# A nanobody against a bacterial SnoaL-like protein

The target was a bacterial protein containing a SnoaL-like domain. The site lay across several strands and their neighboring loops, with a helix at one side, and mixed acidic side chains with tyrosines and other packing surfaces.

Target sequence: MSQQHLVDACRKAFTGFGRNDRSDLVAALADDVVFEFSDSLPYGGAYTGKEEFLAFWAHVYKEYEYFNYDARVVVESDGYIFVPVVARAKTKTGFSMENEHLFLFKVSDGKITYGRIYADTARGRDVLEGREPRRYPKLVLS

Starting nanobody: QVQLVESGGGLVQAEGSLRLSCLVSGDSLKYFTLGWYRQAPGKQREFVARISPRGKEKYADSVRGRFTISKDNSKKTLYLQMGSLQPEDTAVYYCRLRGFDDYWGQGTQVTVSS

This is the structural model for those sequences.
């Protein structure tokens, strides 16, 4: 079964080229989708349904002036979609981070039924507490 | 492995009340979204109610105002309080846990007589 529309929706949502536009991704969510992020950060926990999925981002933007994703690849296999990203974010209190995330989505019948962010929550906690983690080393390719 | 065990089903007269219970293994009730679904004979399984770990409740339109979902983390039990029961509420009721994996109980029969 082709999941190309879901892959395209993820590219739109998680790249600078797609302007982090989540509209197609939201349209592809099942009505009873469950979306999870670690509860060690204030905007974490489980969010159920499309409205709560959007509310997750509203909670994020209570803490951050901006929070943008930059993905190089969207990988689809066996009813899963994986999106490794670097998040670049700045808190409203002025502290910045880079933060590697992995988005995992489960797909059933052409809809996303489950999603989860895996992230370095220590970097998120640092920036929310007014500490800036070190930037990631740049990869130097020959 | 998550285990879900429903109980509390039975025969009840129309306009009556019934409370379903779902015993949930481990700490799963605390951390995951749980809900109730039902399946009448010859029909597809349908959503009834769910409760998130944050305590947000959602109901199908057909049961809003009549049914109340709740949970007790200390007893590891999810509940469905059903009031003003009608014959169309007759179904097998299933407990569901939603996380990375999707878990269902075995179901409990509710029969509403006219």
């Amino acid at each position: 079964m082709s999941q190309q529309h879901l892959v395209d929706a993820c590219r739109k949502a998680f790249t600078g080229f797609g302007r982090n536009d989540r509209s197609d991704l939201v349209a592809a969510l099942a009505d009873d989708v469950v979306f999870e992020f670690s509860d060690s950060l204030p905007y974490g926990g489980a969010y159920t349904g499309k409205e709560e999925f959007l509310a997750f981002w509203a909670h994020v933007y209570k803490e951050y002036e901006y929070f943008n994703y930059d993905a190089r690849v969207v990988v689809e296999s066996d009813g899963y979609i994986f999106v490794p990203v670097v998040a670049r974010a700045k808190t409203k209190t002025g502290f910045s981070m880079e933060n590697e995330h992995l988005f995992l989505f489960k797909v059933s019948d052409g809809k996303i039924t489950y999603g989860r962010i895996y992230a370095d929550t220590a970097r998120g906690r640092d920036v929310l507490e007014g500490r800036e983690p070190r930037r990631y080393p740049k990869l130097v390719l020959s | 492995q998550v285990q879900l065990v429903e109980s509390g089903g039975g025969l009840v007269q129309a306009e009556g009340s019934l409370r379903l219970s779902c015993l949930v293994s481990g700490d799963s009730l605390k951390y995951f979204t749980l809900g109730w679904y039902r399946q009448a004979p010859g029909k597809q399984r349908e959503f009834v109610a769910r409760i998130s770990p944050r305590g947000k409740e959602k109901y199908a339109d057909s049961v809003r105002g009549r049914f109340t979902i709740s949970k007790d983390n200390s007893k590891k039990t999810l509940y469905l309080q059903m009031g003003s029961l009608q014959p169309e509420d007759t179904a097998v009721y299933y407990c569901r846990l939603r996380g990375f994996d999707d878990y269902w109980g075995q179901g409990t029969q509710v029969t509403v007589s006219s």

Numbering runs sequentially along each chain and follows no antibody scheme. All structures and effects came from computational prediction, and none was confirmed by experiment. Each mutant was made from the best design so far, called the baseline, and compared with it.

## The CDR3 tip and CDR2

Changing Phe100 to Ile in CDR3 was computed to be unfavorable. The phenyl ring had rested against the target's Tyr80, Leu104, Lys106 and Tyr114, while its backbone hydrogen-bonded to Lys106. The mutant could not be placed reliably, so the smaller, branched side chain may have covered that patch too poorly for the starting design.

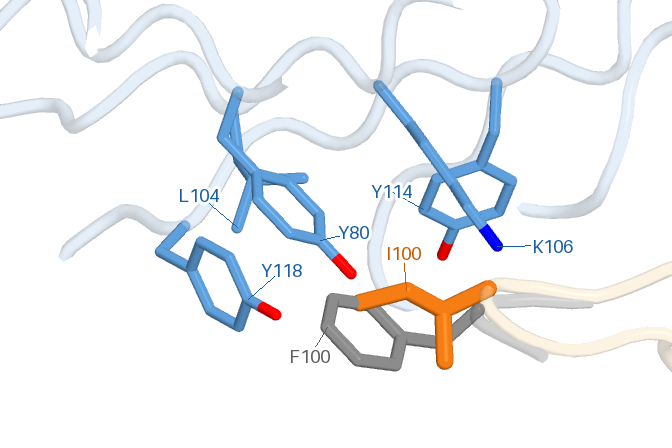
Phe100 to Ile, with the old side chain gray, the new one orange, and target residues including Tyr80, Leu104, Lys106 and Tyr114 blue. Throughout, dashed lines are the polar contacts of just the one model drawn; the text goes by what most predictions agree on, which may be fewer bonds.

Arg50 to Asn with Lys56 to Glu, both in CDR2, was also computed to be unfavorable. Arg50 had lain against target Thr48 and Lys56 against target Glu52, and no convincing complex emerged without them. Removing two positive charges and adding a negative one plausibly suited this acidic surface badly, though the two effects could not be separated.

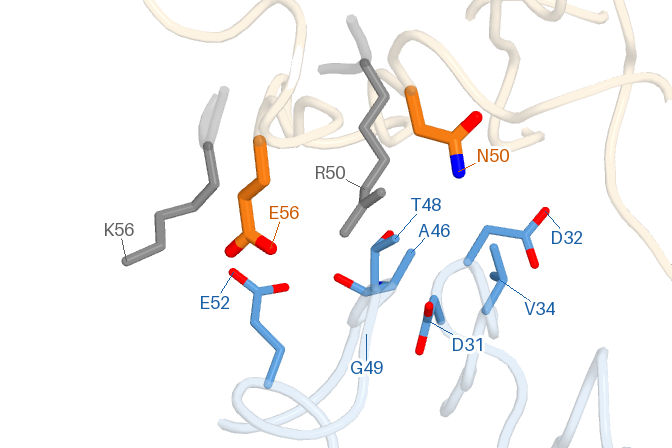
Arg50 to Asn and Lys56 to Glu, near target Asp31, Asp32, Thr48 and Glu52.

## CDR1 at the margin

Phe32 to Tyr was computed to be favorable and entered the baseline. The phenylalanine had only grazed target Glu36, and the tyrosine found no consistent partner. Binder Arg98 and Phe100 even lost their packing against target Val34 and Lys106, respectively, so the contacts did not explain the gain.

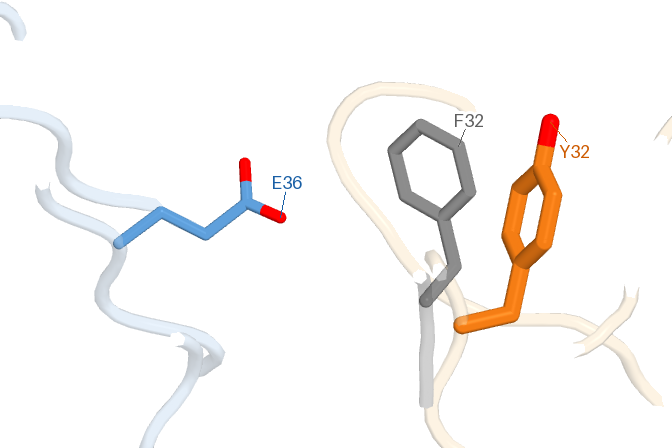
Phe32 to Tyr, shown with target Glu36.

## CDR2 and CDR3 across the strands

Together, Lys56 to Arg and Arg98 to Leu were computed to be neutral and were not kept. Arg56 formed salt bridges with target Glu51 and Glu52, whereas Leu98 stayed against target Asp32 but gave up the salt bridge to it and a hydrogen bond to the target's Thr113 backbone. Gains, including a few elsewhere, may have offset losses.

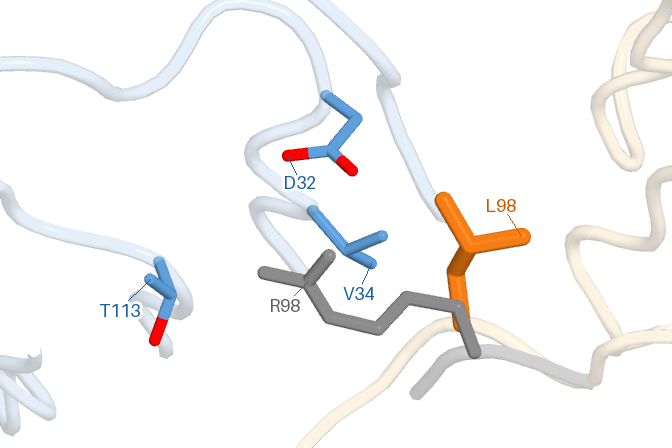
Arg98 to Leu, with target Asp32, Val34 and Thr113.

Gly99 to Ser likewise came out neutral in the computation, leaving the baseline unchanged. The glycine had brushed target Tyr114; the serine hydrogen-bonded to target Glu36, and binder Arg98 regained its contact with target Val34. The new bond perhaps only repaid the cost of taking polar groups out of water.

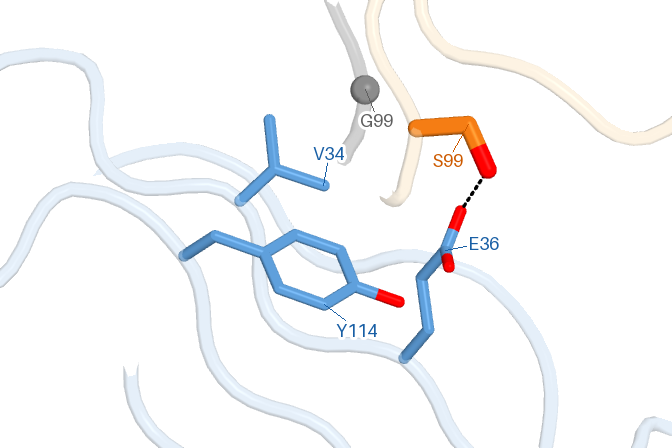
Gly99 to Ser, with target Val34, Glu36 and Tyr114.

Arg50 to Lys was computed to be strongly unfavorable. The arginine had leaned on target Thr48, and with lysine the nanobody had no dependable placement. Since the charge was preserved, the position probably relied on arginine's reach or its flat guanidinium group.

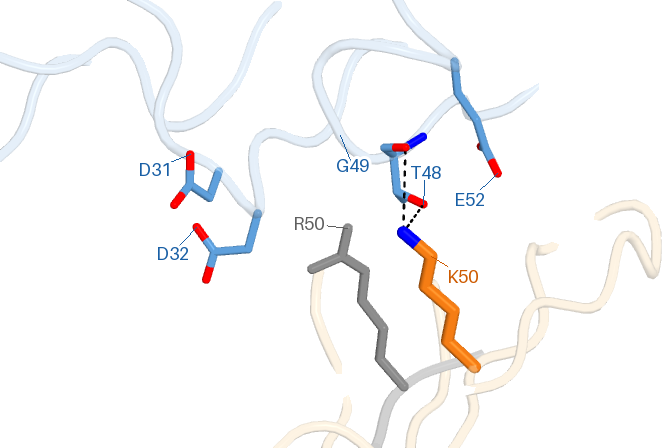
Arg50 to Lys, with target Asp31, Asp32 and Thr48.

Replacing Pro53 with Ala was computed to be favorable, and the mutation was carried forward. Contact with target Ala46 became lighter, but binder Tyr31 gained a hydrogen bond to target Asp39, and binder Ser52 and Arg54 both engaged target Glu52. Removing the proline ring may have let CDR2 settle better, even though binder Phe100 slipped off target Leu104.

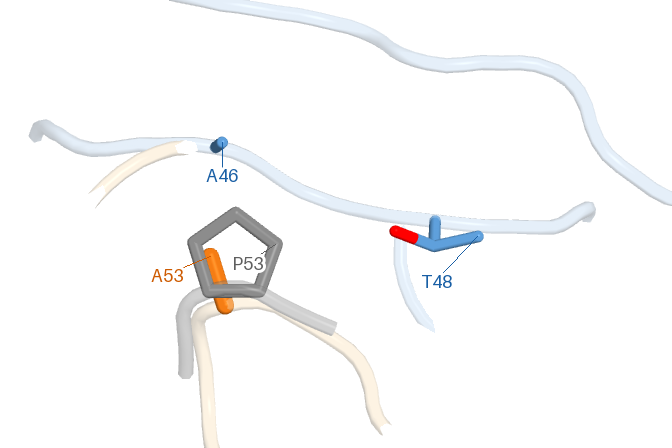
Pro53 to Ala, with target Ala46 and Thr48.

The mutant combining Ser52 to Asp and Arg54 to Leu was computed to be highly unfavorable. Binder Ser52 had hydrogen-bonded to target Glu52, while Arg54 had stretched along target Ala46, Tyr47 and Glu52, hydrogen-bonding to the tyrosine. No trustworthy arrangement remained. A carboxylate facing a glutamate, the loss of the arginine, or both could have been responsible.

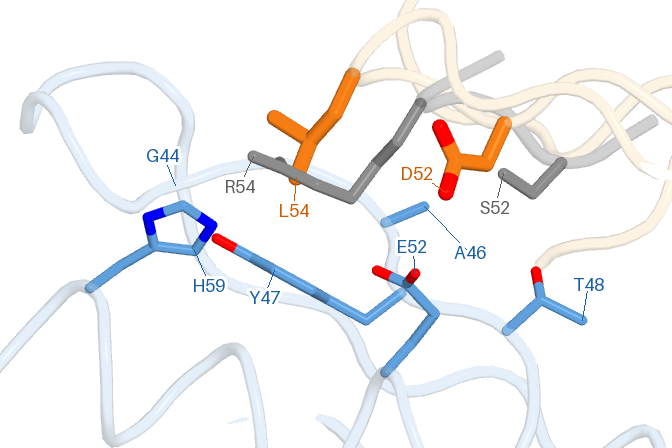
Ser52 to Asp and Arg54 to Leu, with target Ala46, Tyr47, Glu52 and His59.

## The target's Asp39 loop and tyrosine patch

Tyr31 to Arg with Phe100 to Ile was computed to be neutral and was set aside. Tyr31 had touched and hydrogen-bonded to target Asp39. Arg31 made salt bridges to target Glu36 and Asp39 and bonded to the target's Phe37 backbone, but approached the like charge of target Arg116. Ile100 kept target Tyr114 and the backbone bond to Lys106 while losing Tyr80, so isoleucine appeared tolerable in this setting.

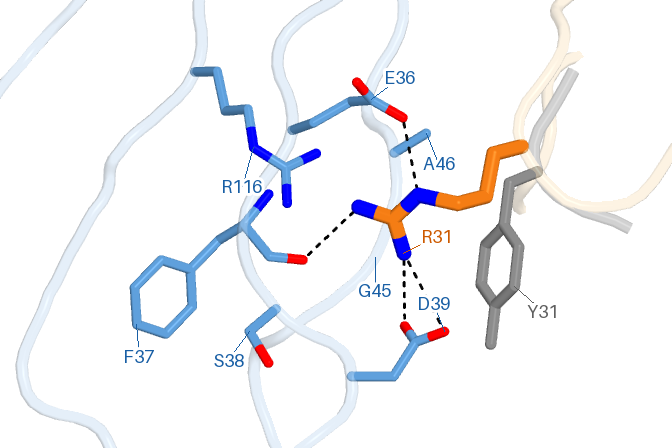
Tyr31 to Arg, with target Glu36, Phe37, Asp39 and Arg116.

On its own, Tyr31 to Arg again made no appreciable computed difference, and the baseline stood. The same two salt bridges replaced the tyrosine's hydrogen bond, perhaps offset by repulsion from target Arg116 and by binder Phe100 leaving target Tyr80. This suggested that Ile100 had cost little in the preceding pair.

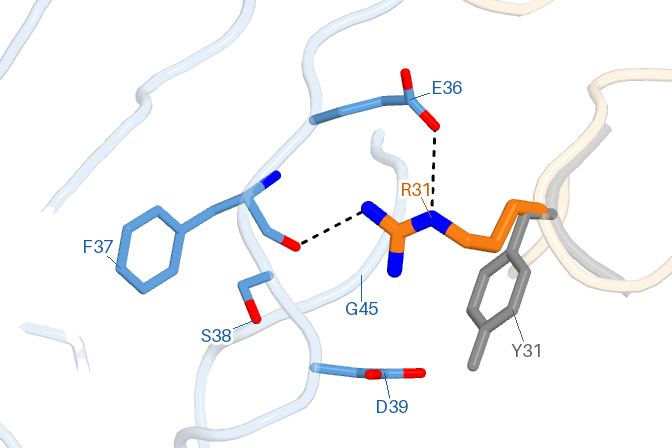
Tyr31 to Arg, with target Glu36, Asp39 and Gly45.

Phe100 to Tyr was computed to be unfavorable. The ring still met target Tyr114 and the backbone bond survived, but packing shifted from target Tyr80 to Lys106. The added hydroxyl may have been awkward to accommodate in this largely nonpolar contact.

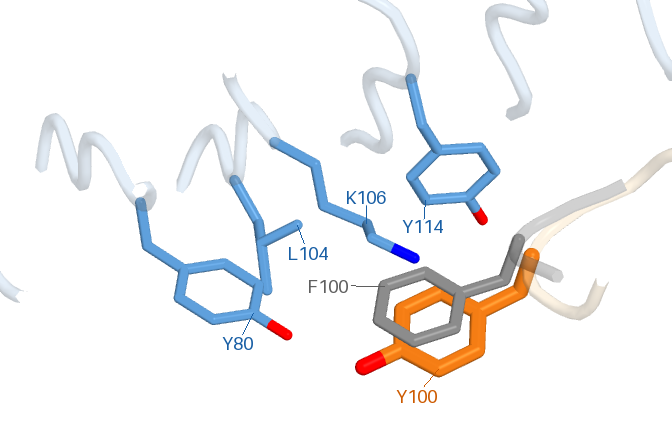
Phe100 to Tyr, with target Tyr80, Leu104, Lys106 and Tyr114.

## Around target Asp32, Lys106 and Thr48

Gly55 to Leu with Arg98 to Phe was computed to be favorable, and both joined the baseline. Position 55 had no lasting target contact before or after. Phe98 lay against target Asp32, giving up the arginine's salt bridge and its bond to the target's Thr113 backbone, while binder Arg54 lost touch with target Ala46. Broader packing by the ring or an altered CDR2 shape might have helped, but neither mutation was tested alone.

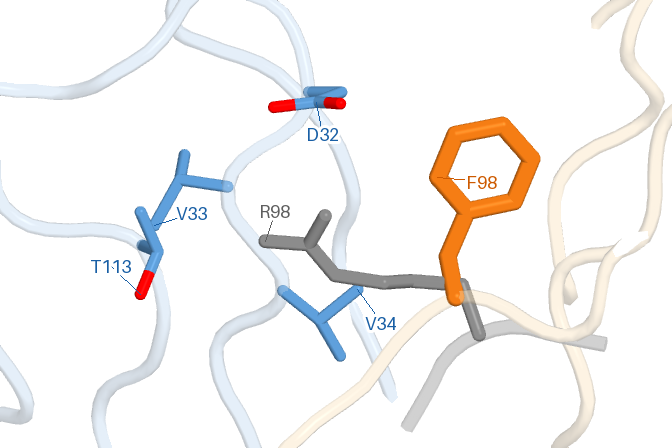
Arg98 to Phe, with target Asp32, Val34 and Thr113.

Pairing Tyr31 to Arg with Asp101 to Asn was computed to be unfavorable. Arg31 formed a salt bridge to target Asp39 but lacked the tyrosine's packing there and on target Gly45. Asn101 lost the aspartate's salt bridge to target Lys106, and binder Phe100 stopped packing against that lysine. The broken salt bridge was a reasonable suspect, although Arg31 had been neutral only on an earlier baseline.

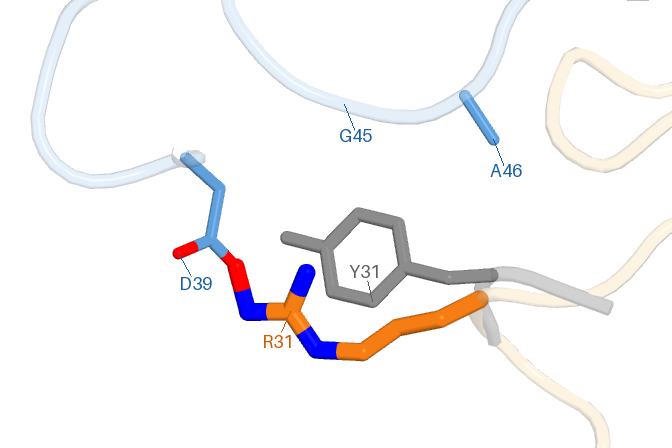
Tyr31 to Arg, with target Asp39, Gly45 and Ala46.

Gly99 to Ser, repeated on this baseline, was computed to be unfavorable. Like the glycine, the serine skimmed target Tyr114, and this time it made no bond to target Glu36. Binder Phe98 picked up target Val34, but Tyr31 lost target Asp39 and Phe100 lost its packing on target Lys106. Glycine's backbone freedom may have mattered more beside Phe98.

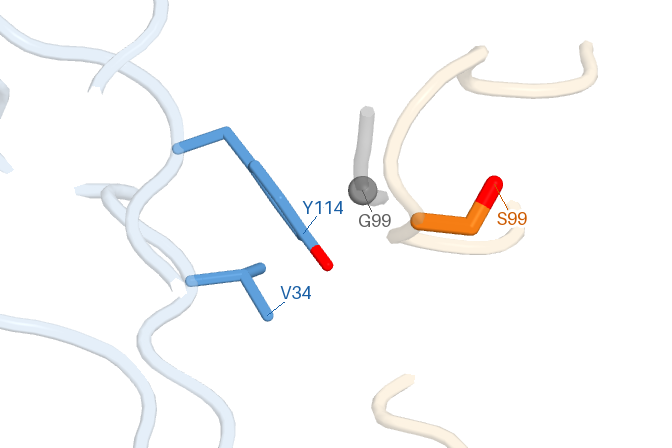
Gly99 to Ser, with target Val34 and Tyr114.

In CDR1, Thr33 to Asn was computed to be strongly unfavorable. The threonine had both hydrogen-bonded to and nestled against target Thr48, and the mutant yielded no credible complex. Asparagine can also form hydrogen bonds, so threonine's short, branched shape was probably important.

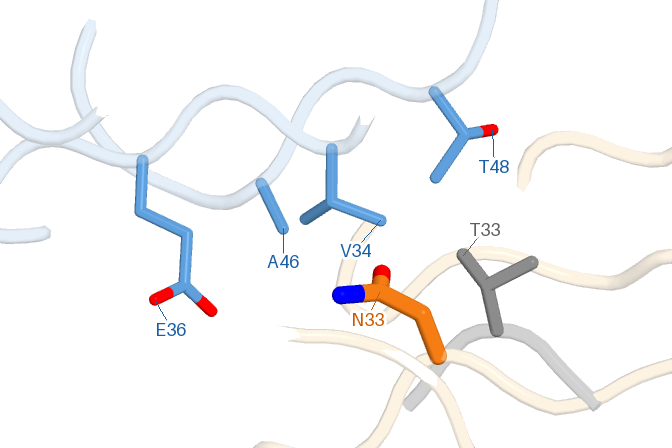
Thr33 to Asn, with target Val34, Glu36, Ala46 and Thr48.

## The whole interface

The best design carried Phe32 to Tyr, Pro53 to Ala, Gly55 to Leu and Arg98 to Phe. It was computed to be far more favorable than the start, with moderate confidence in the predicted interface.

Final nanobody: QVQLVESGGGLVQAEGSLRLSCLVSGDSLKYYTLGWYRQAPGKQREFVARISARLKEKYADSVRGRFTISKDNSKKTLYLQMGSLQPEDTAVYYCRLFGFDDYWGQGTQVTVSS

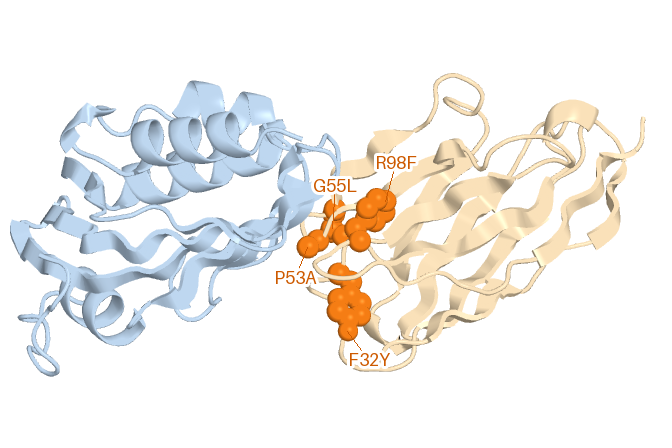
The final complex, with the target pale blue, the nanobody pale orange and side chains that differ from the start as orange spheres.

The predictions favored a binder that held target Thr48 between a compact Thr33 and a long Arg50. Nearby, they favored a small Ala53, with Ser52 and Arg54 meeting target Glu52 and the arginine also engaging target Tyr47. In CDR3, the preferred design set Arg96 and Phe98 against target Asp32, kept a flexible Gly99, laid Phe100 on target Tyr80 and Tyr114, and paired Asp101 with target Lys106. Binder Tyr31 served target Asp39 as well as arginine did.

The predictions disfavored even conservative replacements at binder positions 33 and 50, a hydroxyl on the ring at 100, and combinations that made CDR2 more acidic. Extra salt bridges brought no clear predicted gain, and the favorable mutants showed no new polar contact at the mutated positions themselves.